Nanobody variants against the PRC barrel domain of RimM

An isoleucine sits on one strand of the PRC barrel domain of Thermotoga maritima RimM, a ribosome maturation factor. It is an oily side chain in charged company, with an aspartate two places before it and a glutamate directly after it. This domain was the target for a series of nanobody variants. Every structure and every shift in binding described here came from computation, and none was measured.

The target sequence: EDEYYFYEILDCDVFYESGENVGKVVDIIETGSNDVLVVRKKKKETLIPMTKDCIVEIDKGAKKIIAKEMEWI

The starting nanobody: QWQLVESGGGLVQAGGSLRLSCTASGFTDPIDVMGWYRQTAGNEREWVAFISAAGATLYADSVKGRFTISRDNAKNTVYLQMNSLKPEDTAVYYCAAVLDESRGKPHWGQGTPVTVSS

Residues are numbered sequentially along each chain, without an antibody numbering scheme. The isoleucine is target Ile29, on a strand with Val26, Asp27 and Ile28 that leads into a loop bearing Glu30 and Thr31. The site also took in the strand residues Val36, Glu45, Leu47 and Pro49, and the helical residues Glu3 and Phe6. Each step changed the best design so far, at first the starting nanobody, within its binding loops CDR1, CDR2 and CDR3.

Step 1 was F50I, which replaced an aromatic ring in CDR2 with a smaller, branched hydrocarbon. The starting nanobody could not be placed reliably on the target, so its Phe50 had no known partners. The variant ranked about the same and was set aside. Its placement was also uncertain, so trading one hydrophobic shape for another had settled nothing.

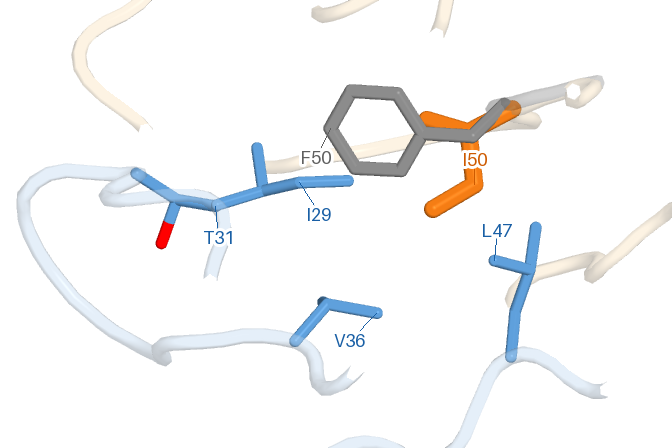
F50I is shown with the old side chain in gray, the new one in orange, and target Ile29, Thr31, Val36 and Leu47 in blue. These views use one predicted model apiece and draw its polar contacts as dashes; a bond that most other predictions lack is treated as absent in the text.

Step 2, D32T + L58W, removed a negative charge from CDR1 and put a bulky indole in place of a CDR2 leucine. Neither original residue had contacts that could be assigned. Predicted affinity decreased, and the pair was dropped. No dependable structure emerged, and either change could have been responsible.

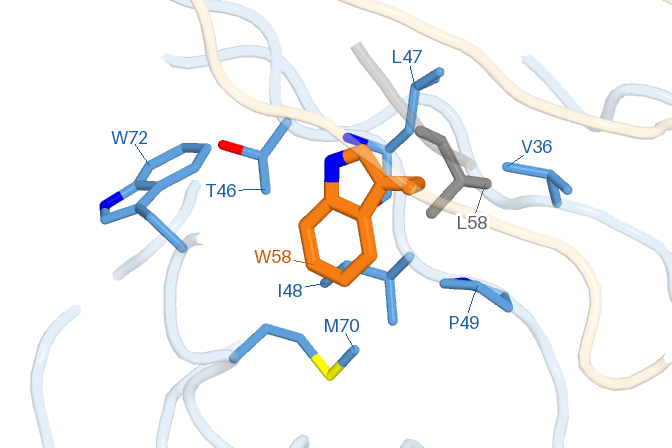
L58W is shown with target residues including Val36, Leu47, Pro49 and Met70.

In step 3, D32Y exchanged the same CDR1 aspartate, its partners still unknown, for a neutral aromatic residue. Predicted affinity was essentially unchanged, and the start remained the best design so far. The complex was again unresolved. Removing this charge, at least by way of tyrosine, was apparently not enough to help.

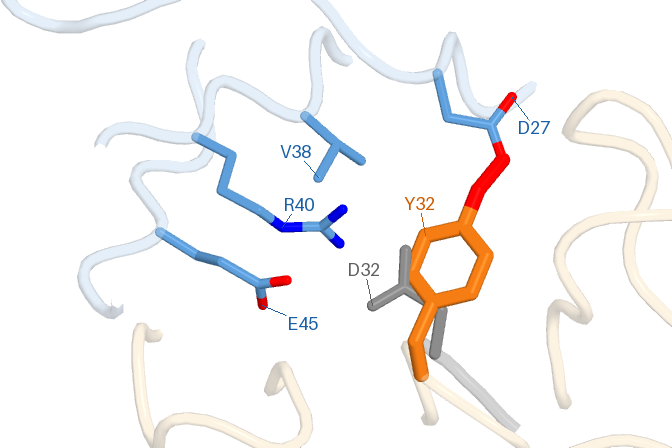
D32Y is shown with target Asp27, Val38, Arg40 and Glu45.

Step 4 combined A53D + G104H, adding an acid to CDR2 and an imidazole ring to CDR3 where two very small residues had no defined contacts. This design ranked worse and was not kept. Extra negative charge might be unwelcome near an acidic site, and replacing glycine restricts a backbone, but no trustworthy structure was available to support either idea.

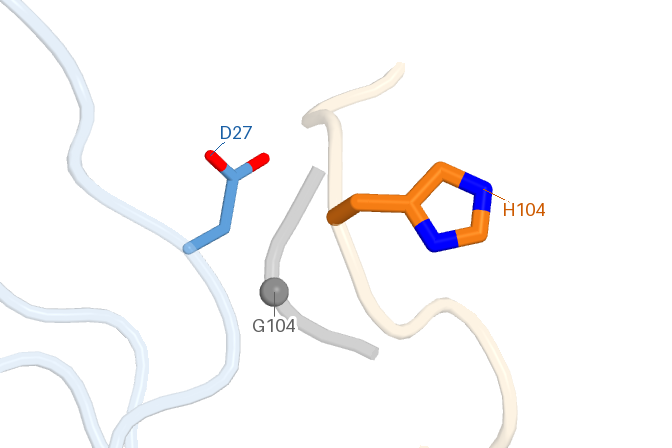
G104H is shown near target Asp27, with the old binder laid onto the new pose.

Step 5 made L58Y alone, giving CDR2 a flat ring and a hydroxyl in place of a leucine whose neighbours were not established. Predicted affinity was lower, so leucine stayed. The binding geometry remained doubtful. Tryptophan and tyrosine had now both appeared here in poorer designs, which suggested that large rings suited binder position 58 badly.

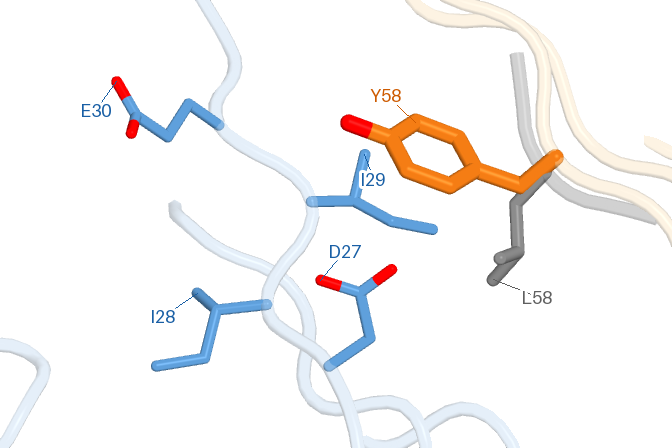
L58Y is shown with target Asp27, Ile28, Ile29 and Glu30, with the old binder laid onto the new pose.

Step 6, K105Y, swapped a flexible, positive CDR3 side chain with no assignable partner for an aromatic one. The ranking hardly moved, and the change was left behind. With the nanobody still lacking a clear position, contacts could not explain this indifference.

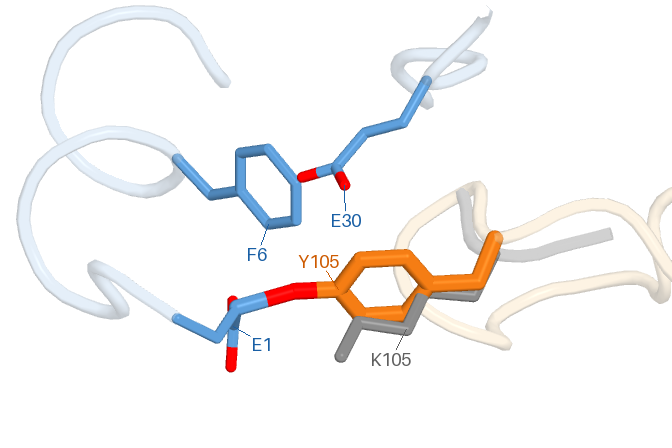
K105Y is shown with target Glu1, Phe6 and Glu30.

Step 7 was G104L, which put a branched hydrophobic side chain on a CDR3 glycine whose place against the target was unknown. The variant ranked worse, and glycine was retained. There was no reliable complex to inspect. Taken with the earlier histidine variant, the result was consistent with a loop that needed the small size or backbone freedom of glycine.

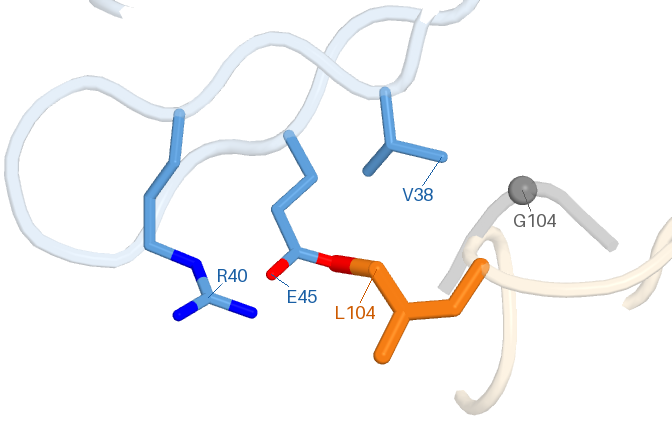
G104L is shown with target Val38, Arg40 and Glu45, with the old binder laid onto the new pose.

Step 8, V98K, replaced a short hydrophobic CDR3 residue, also without defined partners, with a long, positively charged one. Predicted affinity increased, and this became the best design so far. The nanobody now took up a credible position, in which its Lys98 formed a salt bridge with target Asp27 and lay against Ile29. Lysine has a hydrocarbon stem and a charged tip, so it probably suited this strand by meeting both the oily side chain and the nearby acid. V98K was carried forward.

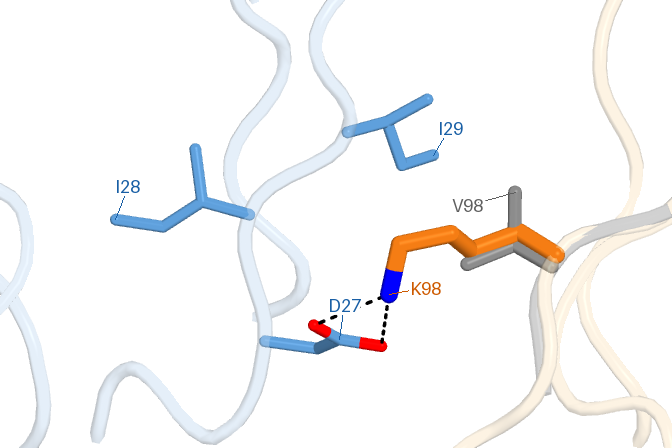
V98K is shown with target Asp27, Ile28 and Ile29.

Step 9 tried A53D by itself. In the newly defined complex, binder Ala53 only grazed target Glu45. The design ranked worse and was discarded. It could no longer be placed with confidence. Repulsion between the new aspartate and Glu45 was a plausible cause, although the cost at so marginal a contact might depend on the rest of the interface.

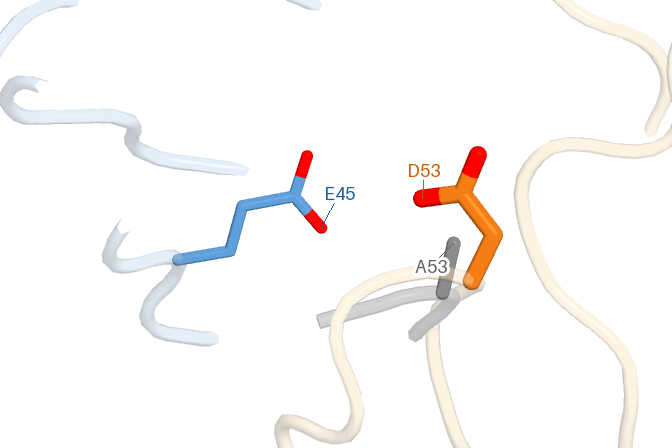
A53D is shown beside target Glu45.

Step 10, F50Y, added a hydroxyl to binder Phe50, whose ring rested on target Ile29, Thr31 and Val36. Predicted affinity decreased sharply, and phenylalanine stayed. The variant had no well-defined arrangement on the target. A hydroxyl pushed into a largely nonpolar patch needs room and must shed water, perhaps with no hydrogen bond in return. That reading allowed for the neutral result with nonpolar isoleucine, though isoleucine had been tested before there was a clear interface to disturb.

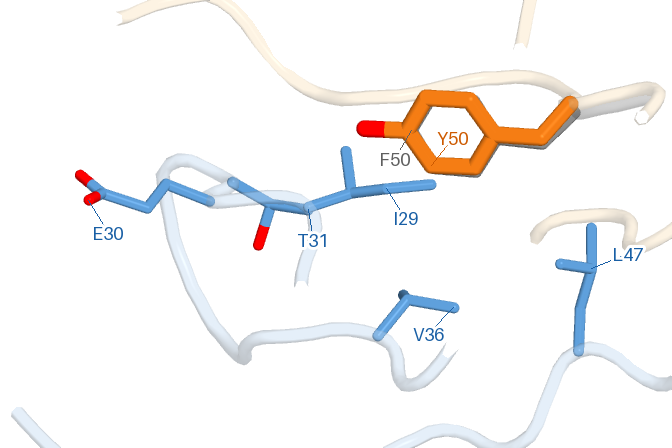
F50Y is shown with target Ile29, Glu30, Thr31, Val36 and Leu47.

Step 11 made V33Q + L58M. Binder Val33, in CDR1, touched target Ile29, while Leu58 nestled against target Val36, Leu47 and Pro49. The pair ranked far worse and was rejected. No new contacts could be read reliably. Glutamine brought a polar amide to a hydrophobic contact, and methionine replaced a branched shape with a more flexible chain. Either could have spoiled the packing, and their effects were not separated.

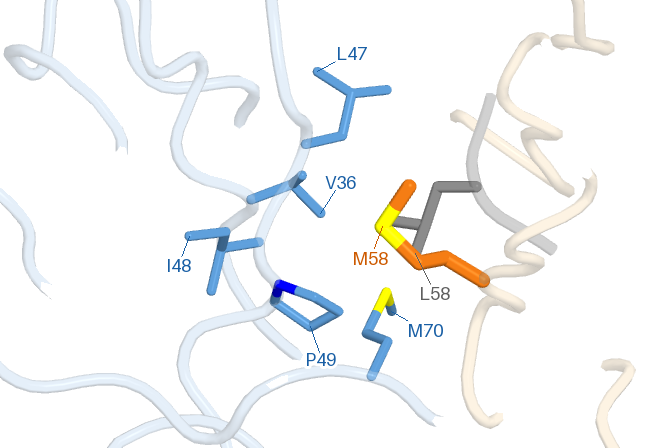
L58M is shown with target Val36, Leu47, Ile48, Pro49 and Met70.

Step 12 repeated L58Y, now in a design where the leucine was seated on target Val36, Leu47 and Pro49. Predicted affinity was much lower, and leucine was again kept. The placement of the nanobody became uncertain. Tyrosine had now fared poorly in two backgrounds, which strengthened the inference that this patch accommodated a compact aliphatic group better than a long, rigid ring.

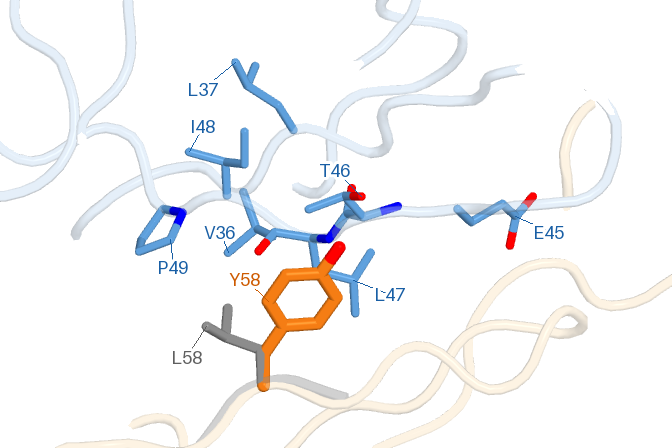
L58Y is shown with target residues including Val36, Leu47 and Pro49, with the variant laid onto the earlier design's pose.

In step 13, A56N enlarged a CDR2 alanine that sat against target Glu45. This variant ranked far worse and went no further. Asparagine can donate hydrogen bonds to a glutamate, but no convincing complex appeared in which it did so. The likeliest reading was that a close fit around the alanine left little space for a larger, polar group.

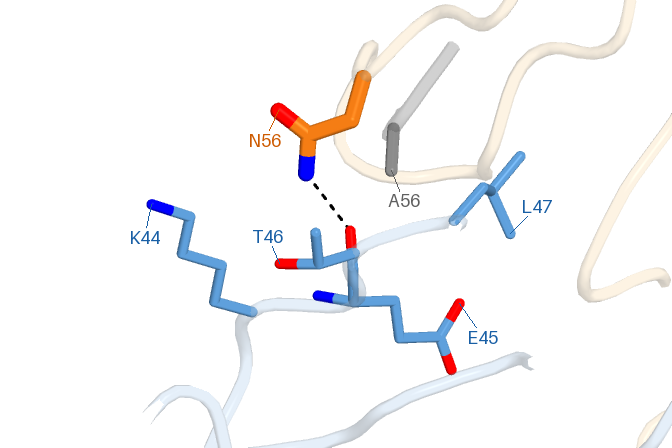
A56N is shown with target Lys44, Glu45, Thr46 and Leu47.

Step 14, D100Y + E101G, replaced two adjacent acids in CDR3. Binder Asp100 made only glancing contact with target Asp27, and Glu101 had no lasting partner. Predicted affinity increased greatly, and both changes joined V98K in the best design so far. Tyr100 formed a hydrogen bond to the backbone of target Val26 and leaned on Asp27, while the backbone of Gly101 hydrogen-bonded to Asp27.

The effects spread beyond those positions. Binder Lys98 gained a hydrogen bond to the backbone of target Ile28, binder Arg103 settled against target Glu30, and binder Asp32 came up against Asp27 while giving up a salt bridge to target Arg40. Binder Ser52 and Pro106 lost their packing against target Glu45 and Ile29, respectively. Removing two negative charges probably let the loop lie more comfortably along the acidic strand, perhaps aided by the flexibility of glycine. Neither change was made alone, so the gain belonged to the pair.

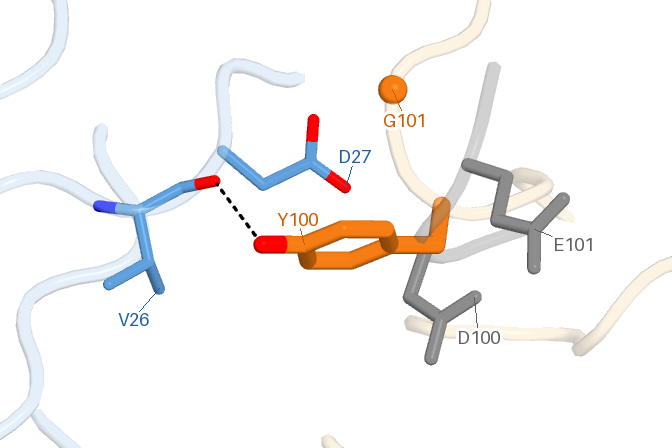
D100Y + E101G is shown with target Val26 and Asp27.

Step 15 was D29F + A56S. The binder's Asp29, in CDR1, had no consistent contact with the target, and its Ala56 lay against target Glu45. Predicted affinity was far lower, and neither change was kept. Phe29 found no steady partner either. Ser56 made a hydrogen bond to the backbone of Glu45, while Tyr100 stopped resting on target Asp27. The loss might have reflected a preference for alanine at position 56, as the asparagine variant suggested, or an indirect effect on the shape of CDR1. In either case, a new hydrogen bond did not guarantee a better design.

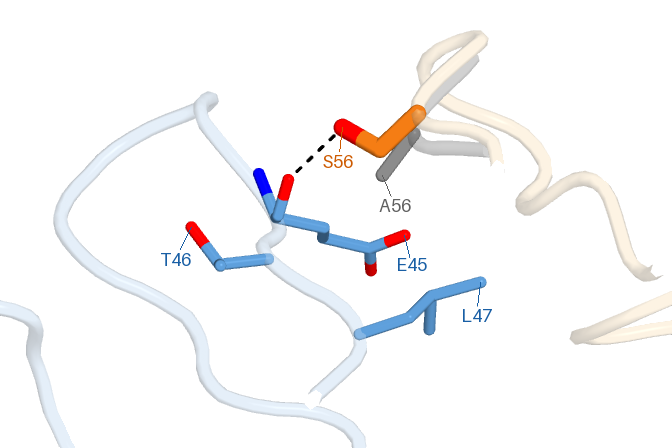
A56S is shown with target Glu45, Thr46 and Leu47.

Step 16 paired A53D + Y100R. Binder Ala53 brushed target Glu45, and Tyr100 engaged Asp27 and the backbone of Val26. The variant ranked about level with the best design so far and did not replace it. Asp53 still only skimmed Glu45, and Arg100 lacked the tyrosine's contacts and came near the like charge of target Arg40. Elsewhere, binder Ser52 regained its packing against Glu45, and binder Asp32 was no longer close to that acid. Gains and losses may have cancelled. The result suggested that tyrosine itself was not essential at position 100, and that Asp53 could be tolerated in some settings.

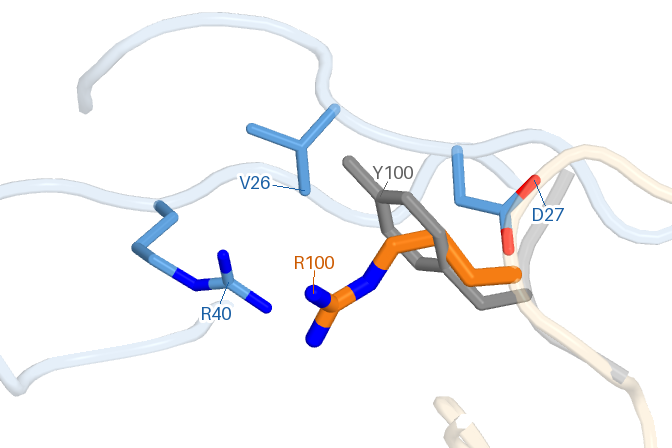
Y100R is shown with target Val26, Asp27 and Arg40.

Step 17, S52R, put a long, positive side chain in place of a CDR2 serine that hydrogen-bonded to target Glu45. The design ranked far worse, so serine remained. A salt bridge might have seemed likely, but the nanobody lost its defined position altogether. Arginine was probably too large for a spot where serine already reached the acid, and nearby target Arg40 may have repelled it.

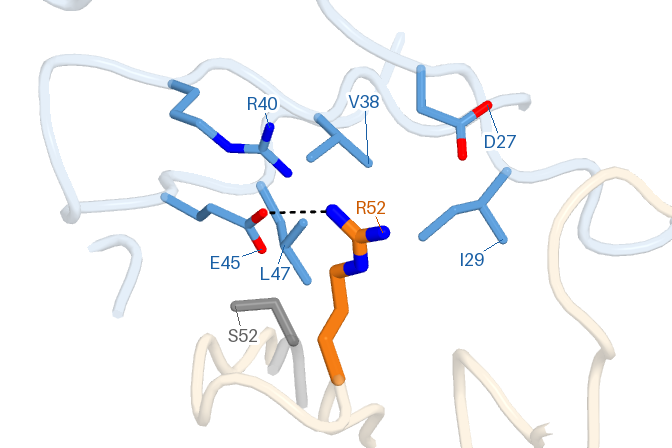
S52R is shown with target residues including Asp27, Val38, Arg40 and Glu45.

Step 18 made Y100P, replacing the tyrosine that bonded to the backbone of target Val26 and covered Asp27. Predicted affinity decreased steeply, and the change was dropped. Pro100 scarcely reached Asp27. Binder Lys98 lost its hydrogen bond to target Ile28, and binder Gly104 lost its backbone bond to target Glu30. Binder Asp32 returned from Asp27 to its salt bridge with Arg40, and new packing of binder Ser52 on Glu45 and Arg103 on Ile28 did not compensate. Since arginine had been tolerated here, the likely culprit was proline's constrained backbone, which could have distorted CDR3 on both sides.

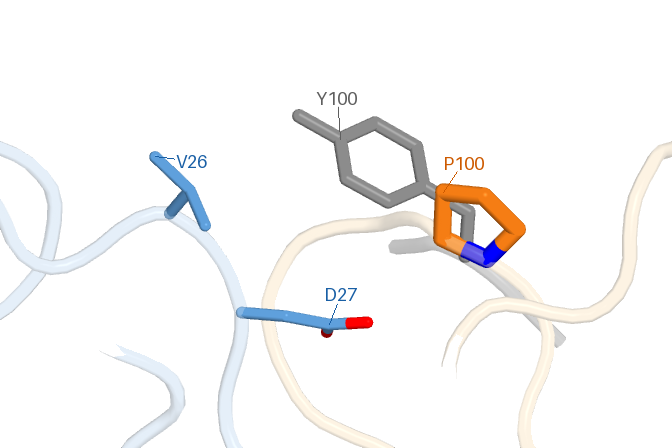
Y100P is shown with target Val26 and Asp27.

Step 19, R103K, exchanged one positive CDR3 residue for another. Binder Arg103 lay against target Phe6 and Glu30 and formed a salt bridge with the latter. The variant ranked far worse, and arginine was retained. Lys103 still touched Phe6, but its packing and salt bridge shifted from Glu30 to target Glu3. Binder Lys98 also ceased to pack against Ile29, and Tyr100 against Asp27. Arginine's broad, flat guanidinium group probably held the loop at Glu30 in a way that charge alone could not.

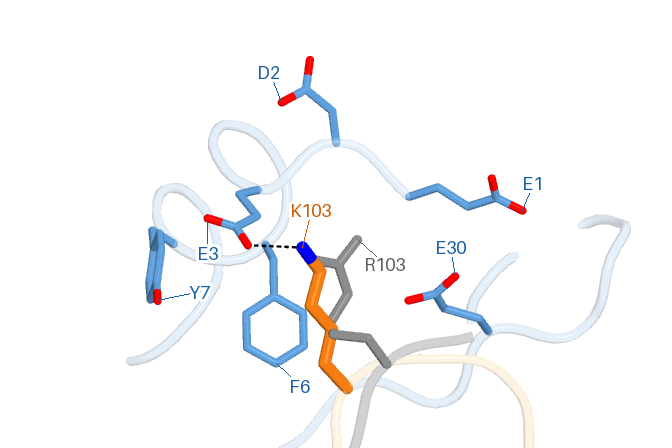
R103K is shown with target residues including Glu3, Phe6, Tyr7 and Glu30.

The best design overall was the one from step 14, carrying V98K + D100Y + E101G. It ranked far better than the start, although confidence in its modelled interface was only moderate.

Its sequence: QWQLVESGGGLVQAGGSLRLSCTASGFTDPIDVMGWYRQTAGNEREWVAFISAAGATLYADSVKGRFTISRDNAKNTVYLQMNSLKPEDTAVYYCAAKLYGSRGKPHWGQGTPVTVSS

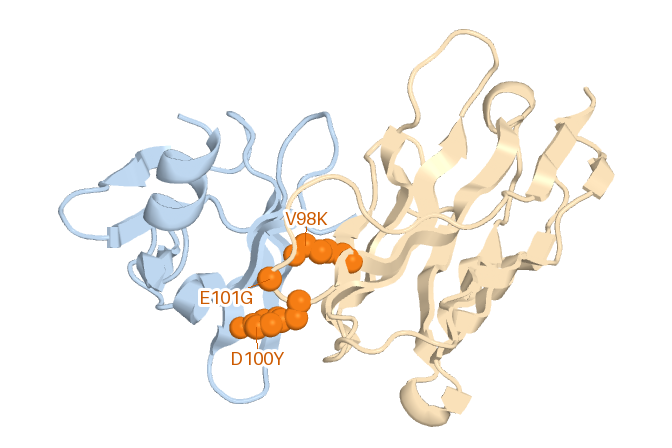
The whole final complex is shown with the target in pale blue, the binder in pale orange, and the side chains that differ from the start as orange spheres.

The predictions favored a binder whose CDR3 followed the target from Val26 to Glu30. That meant lysine at binder position 98 to meet both Asp27 and Ile29, and arginine rather than lysine at 103 to engage Glu30 and Phe6. They favored replacing the acids at 100 and 101 together, with glycine at 101 and tyrosine at 100, where arginine also appeared acceptable and proline did not. Glycine was preferred at 104, whose backbone bonded to Glu30.

Across the rest of the interface, the predictions favored close fit over added bulk or polarity. Binder Val33 and Phe50 covered target Ile29, Phe50 and framework Trp47 met Thr31, and Leu58 sat on Val36, Leu47 and Pro49. Small binder residues, Ser52, Ala54 and Ala56, surrounded target Glu45. The changes to avoid, by these predictions, were a hydroxyl on the ring at 50, an aromatic ring at 58, and larger side chains at 52 or 56, even ones whose charge or hydrogen bonding seemed to match the target.